Scientist: The target is ribosome hibernation promoting factor from the Bacteroidota/Chlorobiota group: MIKINITSRHFKAHETLQDYIKNEIETLSKYHEEILHADVILSYEKAVNSIKSCEINIKLRDKLIAASESSDDYHKSIDKAIDKIETQLLKYKSKNKKEKNNIKKEIIKTI

The starting nanobody, numbered sequentially along its chain, is: QVQLVESGGGLVQAEGSLRLSCLVSGDISSFASMGWYRQAPGKQREFVARITWNDNTQYADSVRGRFTISKDNSKKTLYLQMGSLQPEDTAVYYCRLRQGRTYWGQGTQVTVSS

Computed backbone of the complex, before any changes:
């Protein structure tokens, strides 16, 4: 279970929107077992034709993964930000697997 | 490359039921998040329901208690069982899957007559 903190700047996010964010972030555990915490910032610009933004910061043991997206709708911005986070997690997972295999190959050569 | 094909839409009378299907060209167990959205004429697309890879579900307030999302990994299909349909449920319904990126279907029309 990921520790998730949601901050809404200058407005109150409805519980349904907060639950949407929490449930989508929890799905990231499929790709990485040690997500330490997630910080989500919701904001907006303009009262008319509002630009609705979502920033997500995911803390891993040795890395911070971040993304920010804006659109005319919070669900869209959240979805886009999570897409970017998931892409980074997949790249991070692939890089760690390659480094593990290289270390094993180095050890075998020494023996 | 992932392909999504929605089906099961149509015309139904109020209080009726429909089951939407989203057939996926790949293994749906590989996706972290799977869901349904809808868009009525002149309105923004809105969230309806989602299910996660580990079977957690969430529903929009407007459909909770009437709609049920499910998946069948062996049939590579995401479902939306819609009950107690009302005219305000009239929309194009889209399936959405996420794995590193989001995939959208082309949509299926649901029309609920009074």
């Amino acid at each position: 279970m990921i520790k998730i903190n949601i901050t809404s700047r200058h407005f109150k996010a409805h519980e349904t929107l907060q639950d949407y964010i929490k449930n989508e972030i929890e799905t990231l555990s499929k790709y990485h077992e040690e997500i330490l915490h997630a910080d989500v910032i919701l904001s907006y610009e303009k009262a008319v034709n509002s630009i609705k933004s979502c920033e997500i910061n995911i803390k891993l043991r040795d890395k911070l993964i971040a993304a920010s997206e804006s659109s005319d709708d919070y669900h869209k911005s959240i979805d886009k930000a999570i897409d970017k986070i998931e892409t980074q997690l997949l790249k991070y997972k692939s890089k760690n697997k390659k480094e593990k295999n290289n270390i094993k190959k180095e050890i075998i050569k020494t023996i | 490359q992932v392909q999504l094909v929605e089906s099961g839409g149509g015309l139904v009378q109020a209080e009726g039921s429909l089951r939407l299907s989203c057939l996926v060209s790949g293994d749906i167990s590989s996706f972290a998040s799977m869901g349904w959205y809808r868009q009525a004429p002149g309105k923004q697309r809105e969230f309806v329901a989602r299910i996660t890879w580990n079977d957690n579900t969430q529903y929009a307030d407007s459909v909770r208690g009437r709609f049920t999302i499910s998946k069948d990994n062996s049939k590579k299909t995401l479902y939306l069982q819609m009950g107690s349909l009302q005219p305000e449920d009239t929309a194009v319904y889209y399936c959405r899957l996420r794995q590193g990126r989001t995939y959208w279907g082309q949509g299926t029309q649901v029309t609920v007559s009074s």

Colleague: Every structure and outcome here is computed, and none is measured.

Scientist: For the first trial, can I order F31V in CDR1 without losing binding?

Colleague: Yes, predicted binding improves, so it becomes the baseline. Binder F31 only grazes target K30, and valine makes no steady contact. Elsewhere, binder S30, Q44 and R45 gain contacts with target K30, D72 and K76, while others lapse. Removing an underused ring may let the nanobody settle differently.

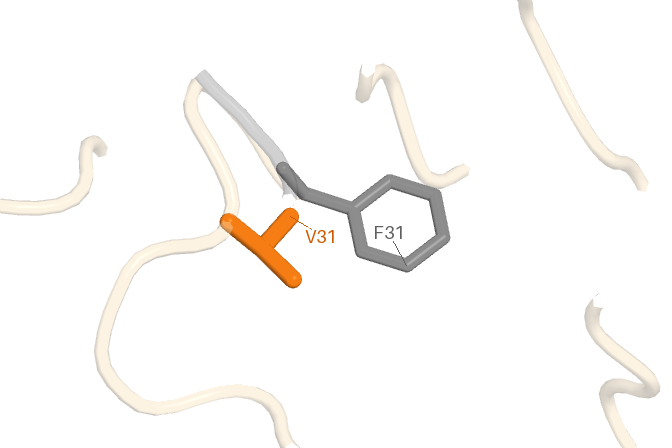
F31V, with no target residue near enough to draw; close-ups show old side chains in gray, new ones in orange and target residues in blue. Here and below, any dashes link polar atoms that lie close in one sampled model; the text goes by what most predictions agree on, which may be fewer bonds.

Scientist: Does W53V+R96P gain or lose affinity?

Colleague: It loses a great deal of predicted affinity, with no reliable pose. In the baseline, W53 in CDR2 rests against target T27 and K30, and R96 in CDR3 forms a salt bridge with target D83. Valine offers less surface, while proline removes the charge and constrains the backbone. Either could be responsible.

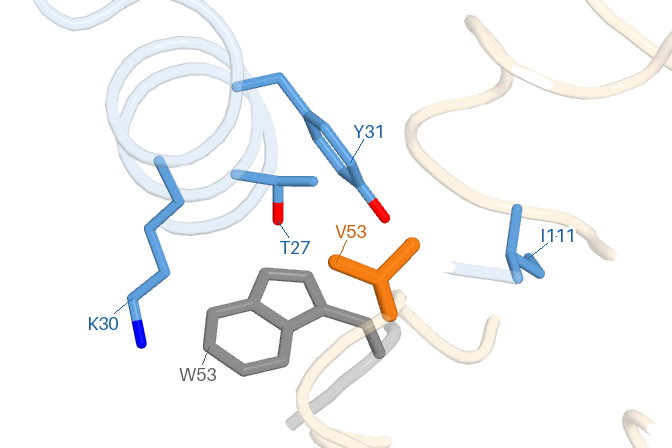
W53V, with target T27, K30, Y31 and I111.

Scientist: Is R50I in CDR2 likely to hurt the interaction?

Colleague: Yes, predicted binding drops. Arginine lies against target Y20 and forms a salt bridge with target E24. Isoleucine merely touches E24, which probably prefers a polar partner here, even though binder R96 picks up a salt bridge to it.

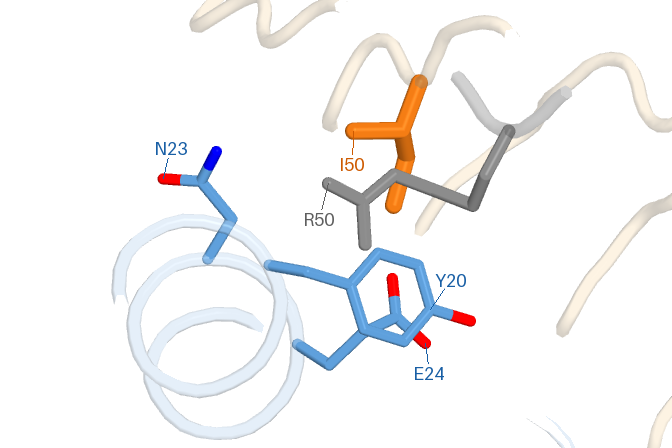
R50I, with target Y20, N23 and E24.

Scientist: True or false: with W53Y, the nanobody binds less well than the baseline.

Colleague: False; it is predicted to bind better, and W53Y joins F31V in the baseline. Both rings sit against target T27 and K30, so the contacts don't explain the gain. The smaller, more polar tyrosine may suit those neighbors better.

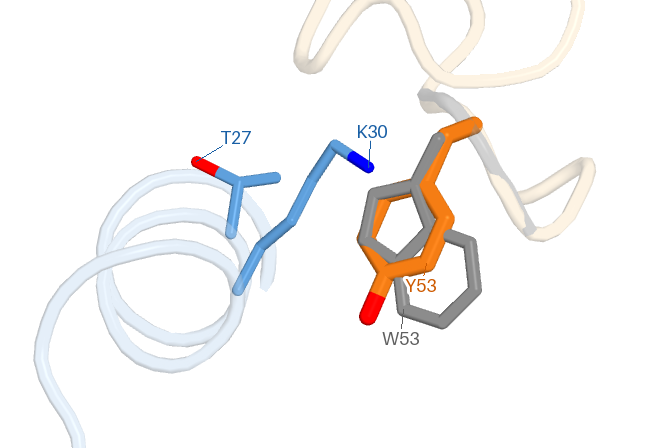
W53Y, with target T27 and K30.

Scientist: Your verdict on S30Y in CDR1: tighter, looser or the same?

Colleague: Much looser, in the model. Binder S30 hydrogen-bonds through its backbone to target K30. With tyrosine, that bond moves to target Y31, the ring reaches target I103 and K104, and the pose shifts. Binder R45 loses its backbone bond to target K76, so the added bulk may disturb the wider fit.

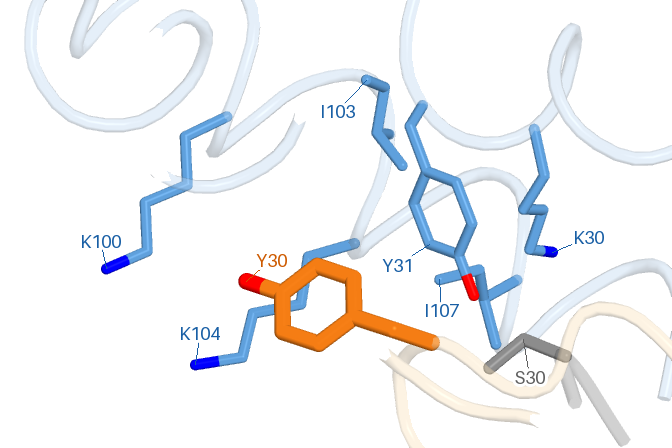
S30Y, with the old binder laid onto the new pose, near target K30, Y31, I103 and K104.

Scientist: Weaker or stronger with T102R in CDR3?

Colleague: Far weaker by prediction, and no convincing pose emerges. Threonine hydrogen-bonds to target D83. Arginine might seem a natural partner for aspartate, but it is probably too long to replace that short-range bond.

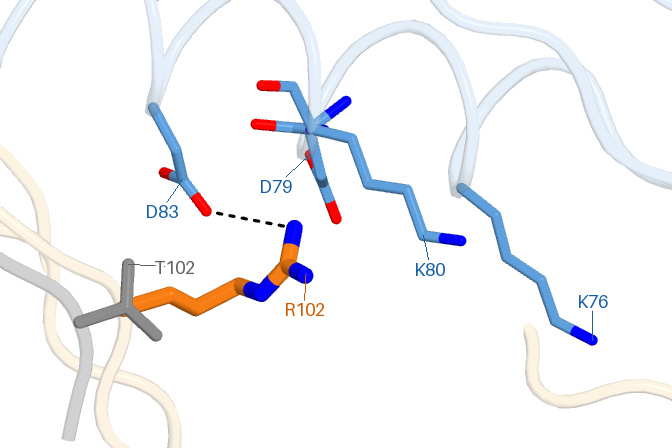
T102R, with target K76, D79, K80 and D83.

Scientist: Can I order S30I without worrying about binding?

Colleague: No, binding is expected to fall sharply. Isoleucine presses against target K30 and Y31, but the backbone bond to K30 goes, as do binder contacts with target N23 and K76. Both larger replacements fare poorly, suggesting that this position suits a small residue.

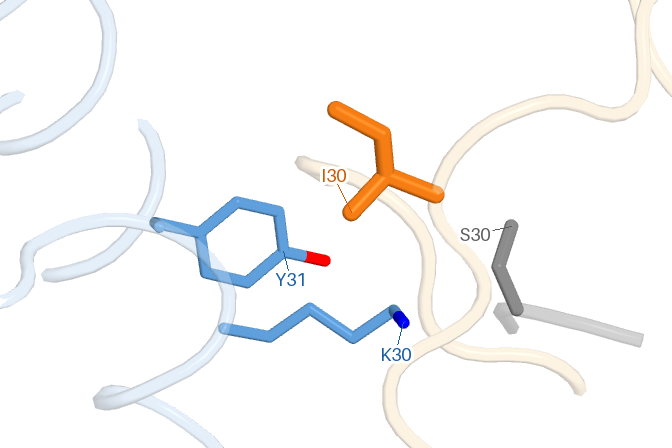
S30I, with the old binder laid onto the new pose, near target K30 and Y31.

Scientist: Does T102G gain or lose affinity against the baseline?

Colleague: It loses heavily in the prediction. Glycine has no hydroxyl to offer target D83 and scarcely reaches it. The pose shifts, and binder R45 and N56 let go of target K76 and N23. Smallness alone is apparently not enough here.

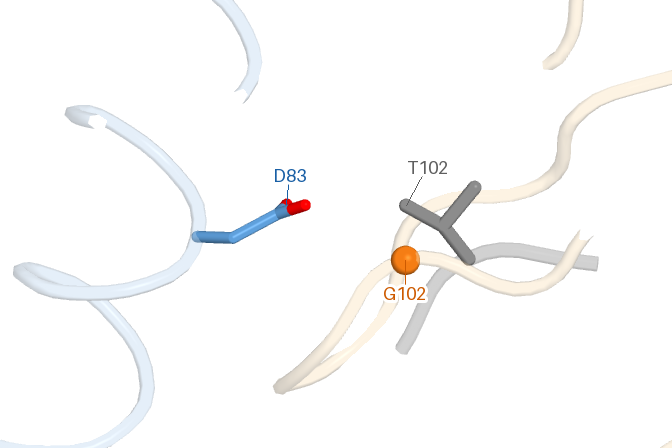
T102G, with target D83.

Scientist: Is S33P in CDR1 likely to hurt?

Colleague: Yes, the predicted loss is large. Serine hydrogen-bonds to target E24, whereas proline ends up against target D83 in a different pose. Proline cannot donate a hydrogen bond and restricts the loop, and either change could unseat the nanobody.

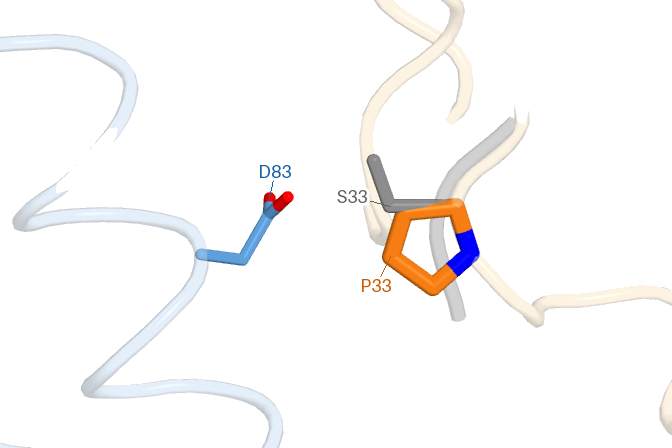
S33P, with the old binder laid onto the new pose, near target D83.

Scientist: True or false: R98F in CDR3 binds less well than the baseline.

Colleague: True, far less well by prediction, with no dependable pose. This arginine forms salt bridges with target E24 and E86, hydrogen-bonds to target T27 and leans on target I82. Phenylalanine could supply nonpolar surface but none of the polar links, which likely anchor the loop.

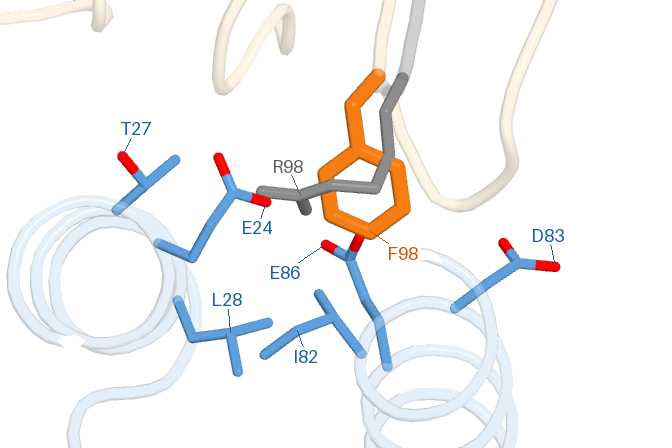
R98F, with target E24, T27, I82 and E86.

Scientist: And next door, Q99K: tighter, looser or the same?

Colleague: Looser, as modelled. Glutamine only brushes target K30, Y31 and E86, and lysine brushes just Y31. Such faint contacts explain little, though a positive charge near target K30 may be unwelcome.

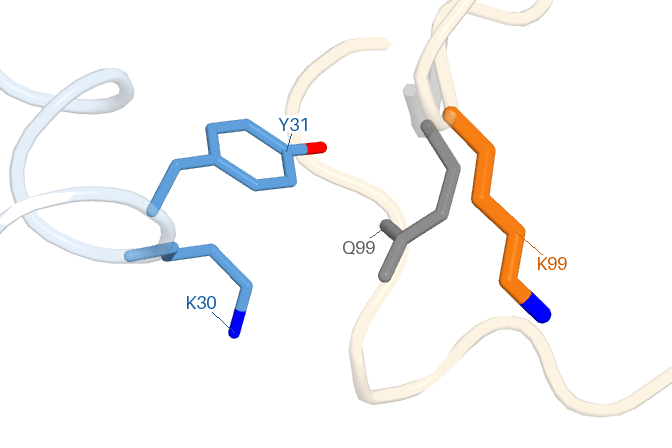
Q99K, with target K30 and Y31.

Scientist: Is the nanobody weaker or stronger with Q58F in CDR2?

Colleague: Much weaker, the prediction says. Glutamine rests on target Y20, and phenylalanine touches both Y20 and N23. However, binder R50 loses its bond to the Y20 backbone, and binder N56 loses its packing against N23. The ring may gain contact at its neighbors' expense.

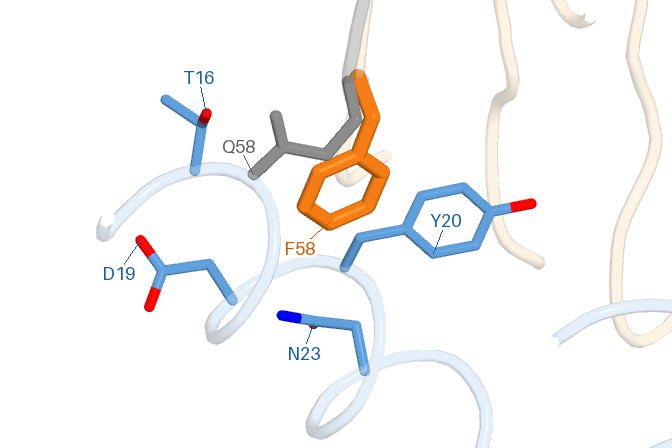
Q58F, with target T16, D19, Y20 and N23.

Scientist: Can I order T102I and keep the binding?

Colleague: No, expect a steep drop. Isoleucine is branched like threonine and touches target D79 and D83, but it cannot hydrogen-bond to them. Contacts with target N23 and K76 also disappear. Taken with arginine and glycine, this points to a need for a short, hydroxyl-bearing side chain.

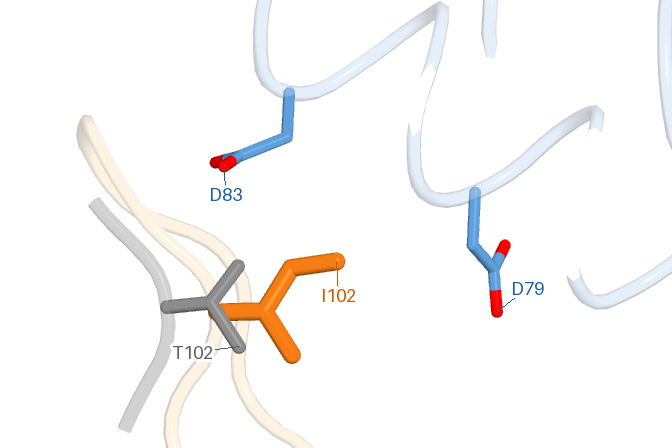
T102I, with target D79 and D83.

Scientist: Does Q99Y gain or lose affinity?

Colleague: Computed affinity falls a long way. Glutamine's light contacts with target K30, Y31 and E86 give way to a glancing one with target D79. The pose shifts, and binder N56 loses its hydrogen bond to target N23. Tyrosine is uncharged, so charge alone cannot explain both losses at this position.

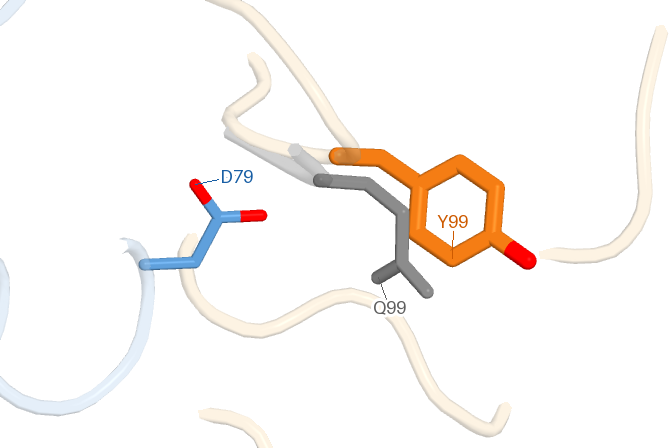
Q99Y, with the old binder laid onto the new pose, near target D79.

Scientist: Is A32G+R50T, in CDR1 and CDR2, likely to hurt the interaction?

Colleague: No, it is predicted to help, and both mutations enter the baseline. Alanine contacts target Y31, whereas glycine just skims target T27. Threonine stays against target Y20 and replaces the salt bridge to target E24 with a hydrogen bond, which isoleucine could not offer. Binder T52, R64 and R98 gain contacts with target N23, T16 and the E24 backbone, although binder R96 loses its bridge to target D83. The smaller residues may permit a closer fit, but this trial cannot divide the credit.

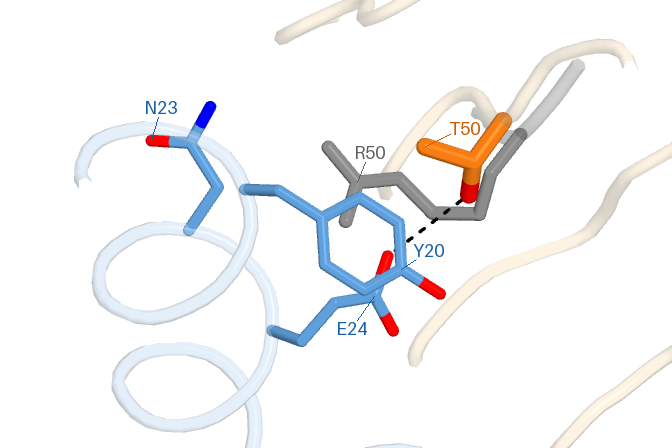
R50T, with target Y20, N23 and E24.

Scientist: True or false: T50R binds less well than this baseline.

Colleague: True; predicted binding is far worse, and no trustworthy pose is found. Threonine's packing on target Y20 and bond to target E24 appear important alongside binder G32. Arginine was tolerated with A32, so the two positions seem to depend on each other. R50T without A32G remains untested.

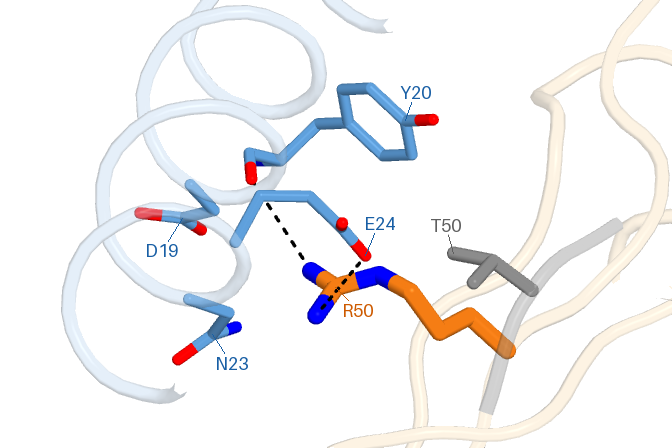
T50R, with target D19, Y20, N23 and E24.

Scientist: Which design comes out best overall?

Colleague: F31V+A32G+R50T+W53Y, which has a confidently modelled interface and is predicted to bind far better than the start: QVQLVESGGGLVQAEGSLRLSCLVSGDISSVGSMGWYRQAPGKQREFVATITYNDNTQYADSVRGRFTISKDNSKKTLYLQMGSLQPEDTAVYYCRLRQGRTYWGQGTQVTVSS

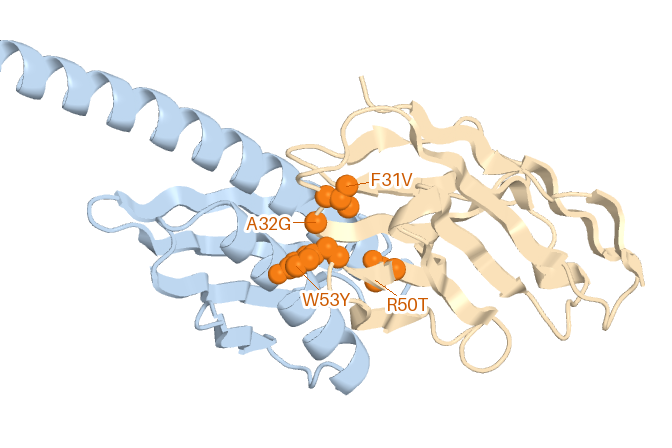
The whole final complex, with the target pale blue, the binder pale orange and side chains that differ from the start as orange spheres.

Scientist: What does this target want from a binder?

Colleague: The predictions favor well-placed polar partners for its acidic helical face. Binder R98 bridges target E24 and E86, and binder R96 bridges target E24 and D79. Short hydroxyl side chains complete the network, with binder S33 and T50 bonding to target E24 and binder T102 to target D83.

Around that network, they favor tyrosine at binder position 53 against target T27 and K30, with framework F47 against target Y20 and H75. On the binder, they also favor a compact CDR1, with S30, V31 and G32 paired with T50, and glutamine at 58 and 99.

They disfavor bulk at binder position 30, rings at 58 and 99, lysine at 99, proline at 33, and arginine at 50 alongside G32. Above all, they argue against trading the polar links to the target's acids for nonpolar contact.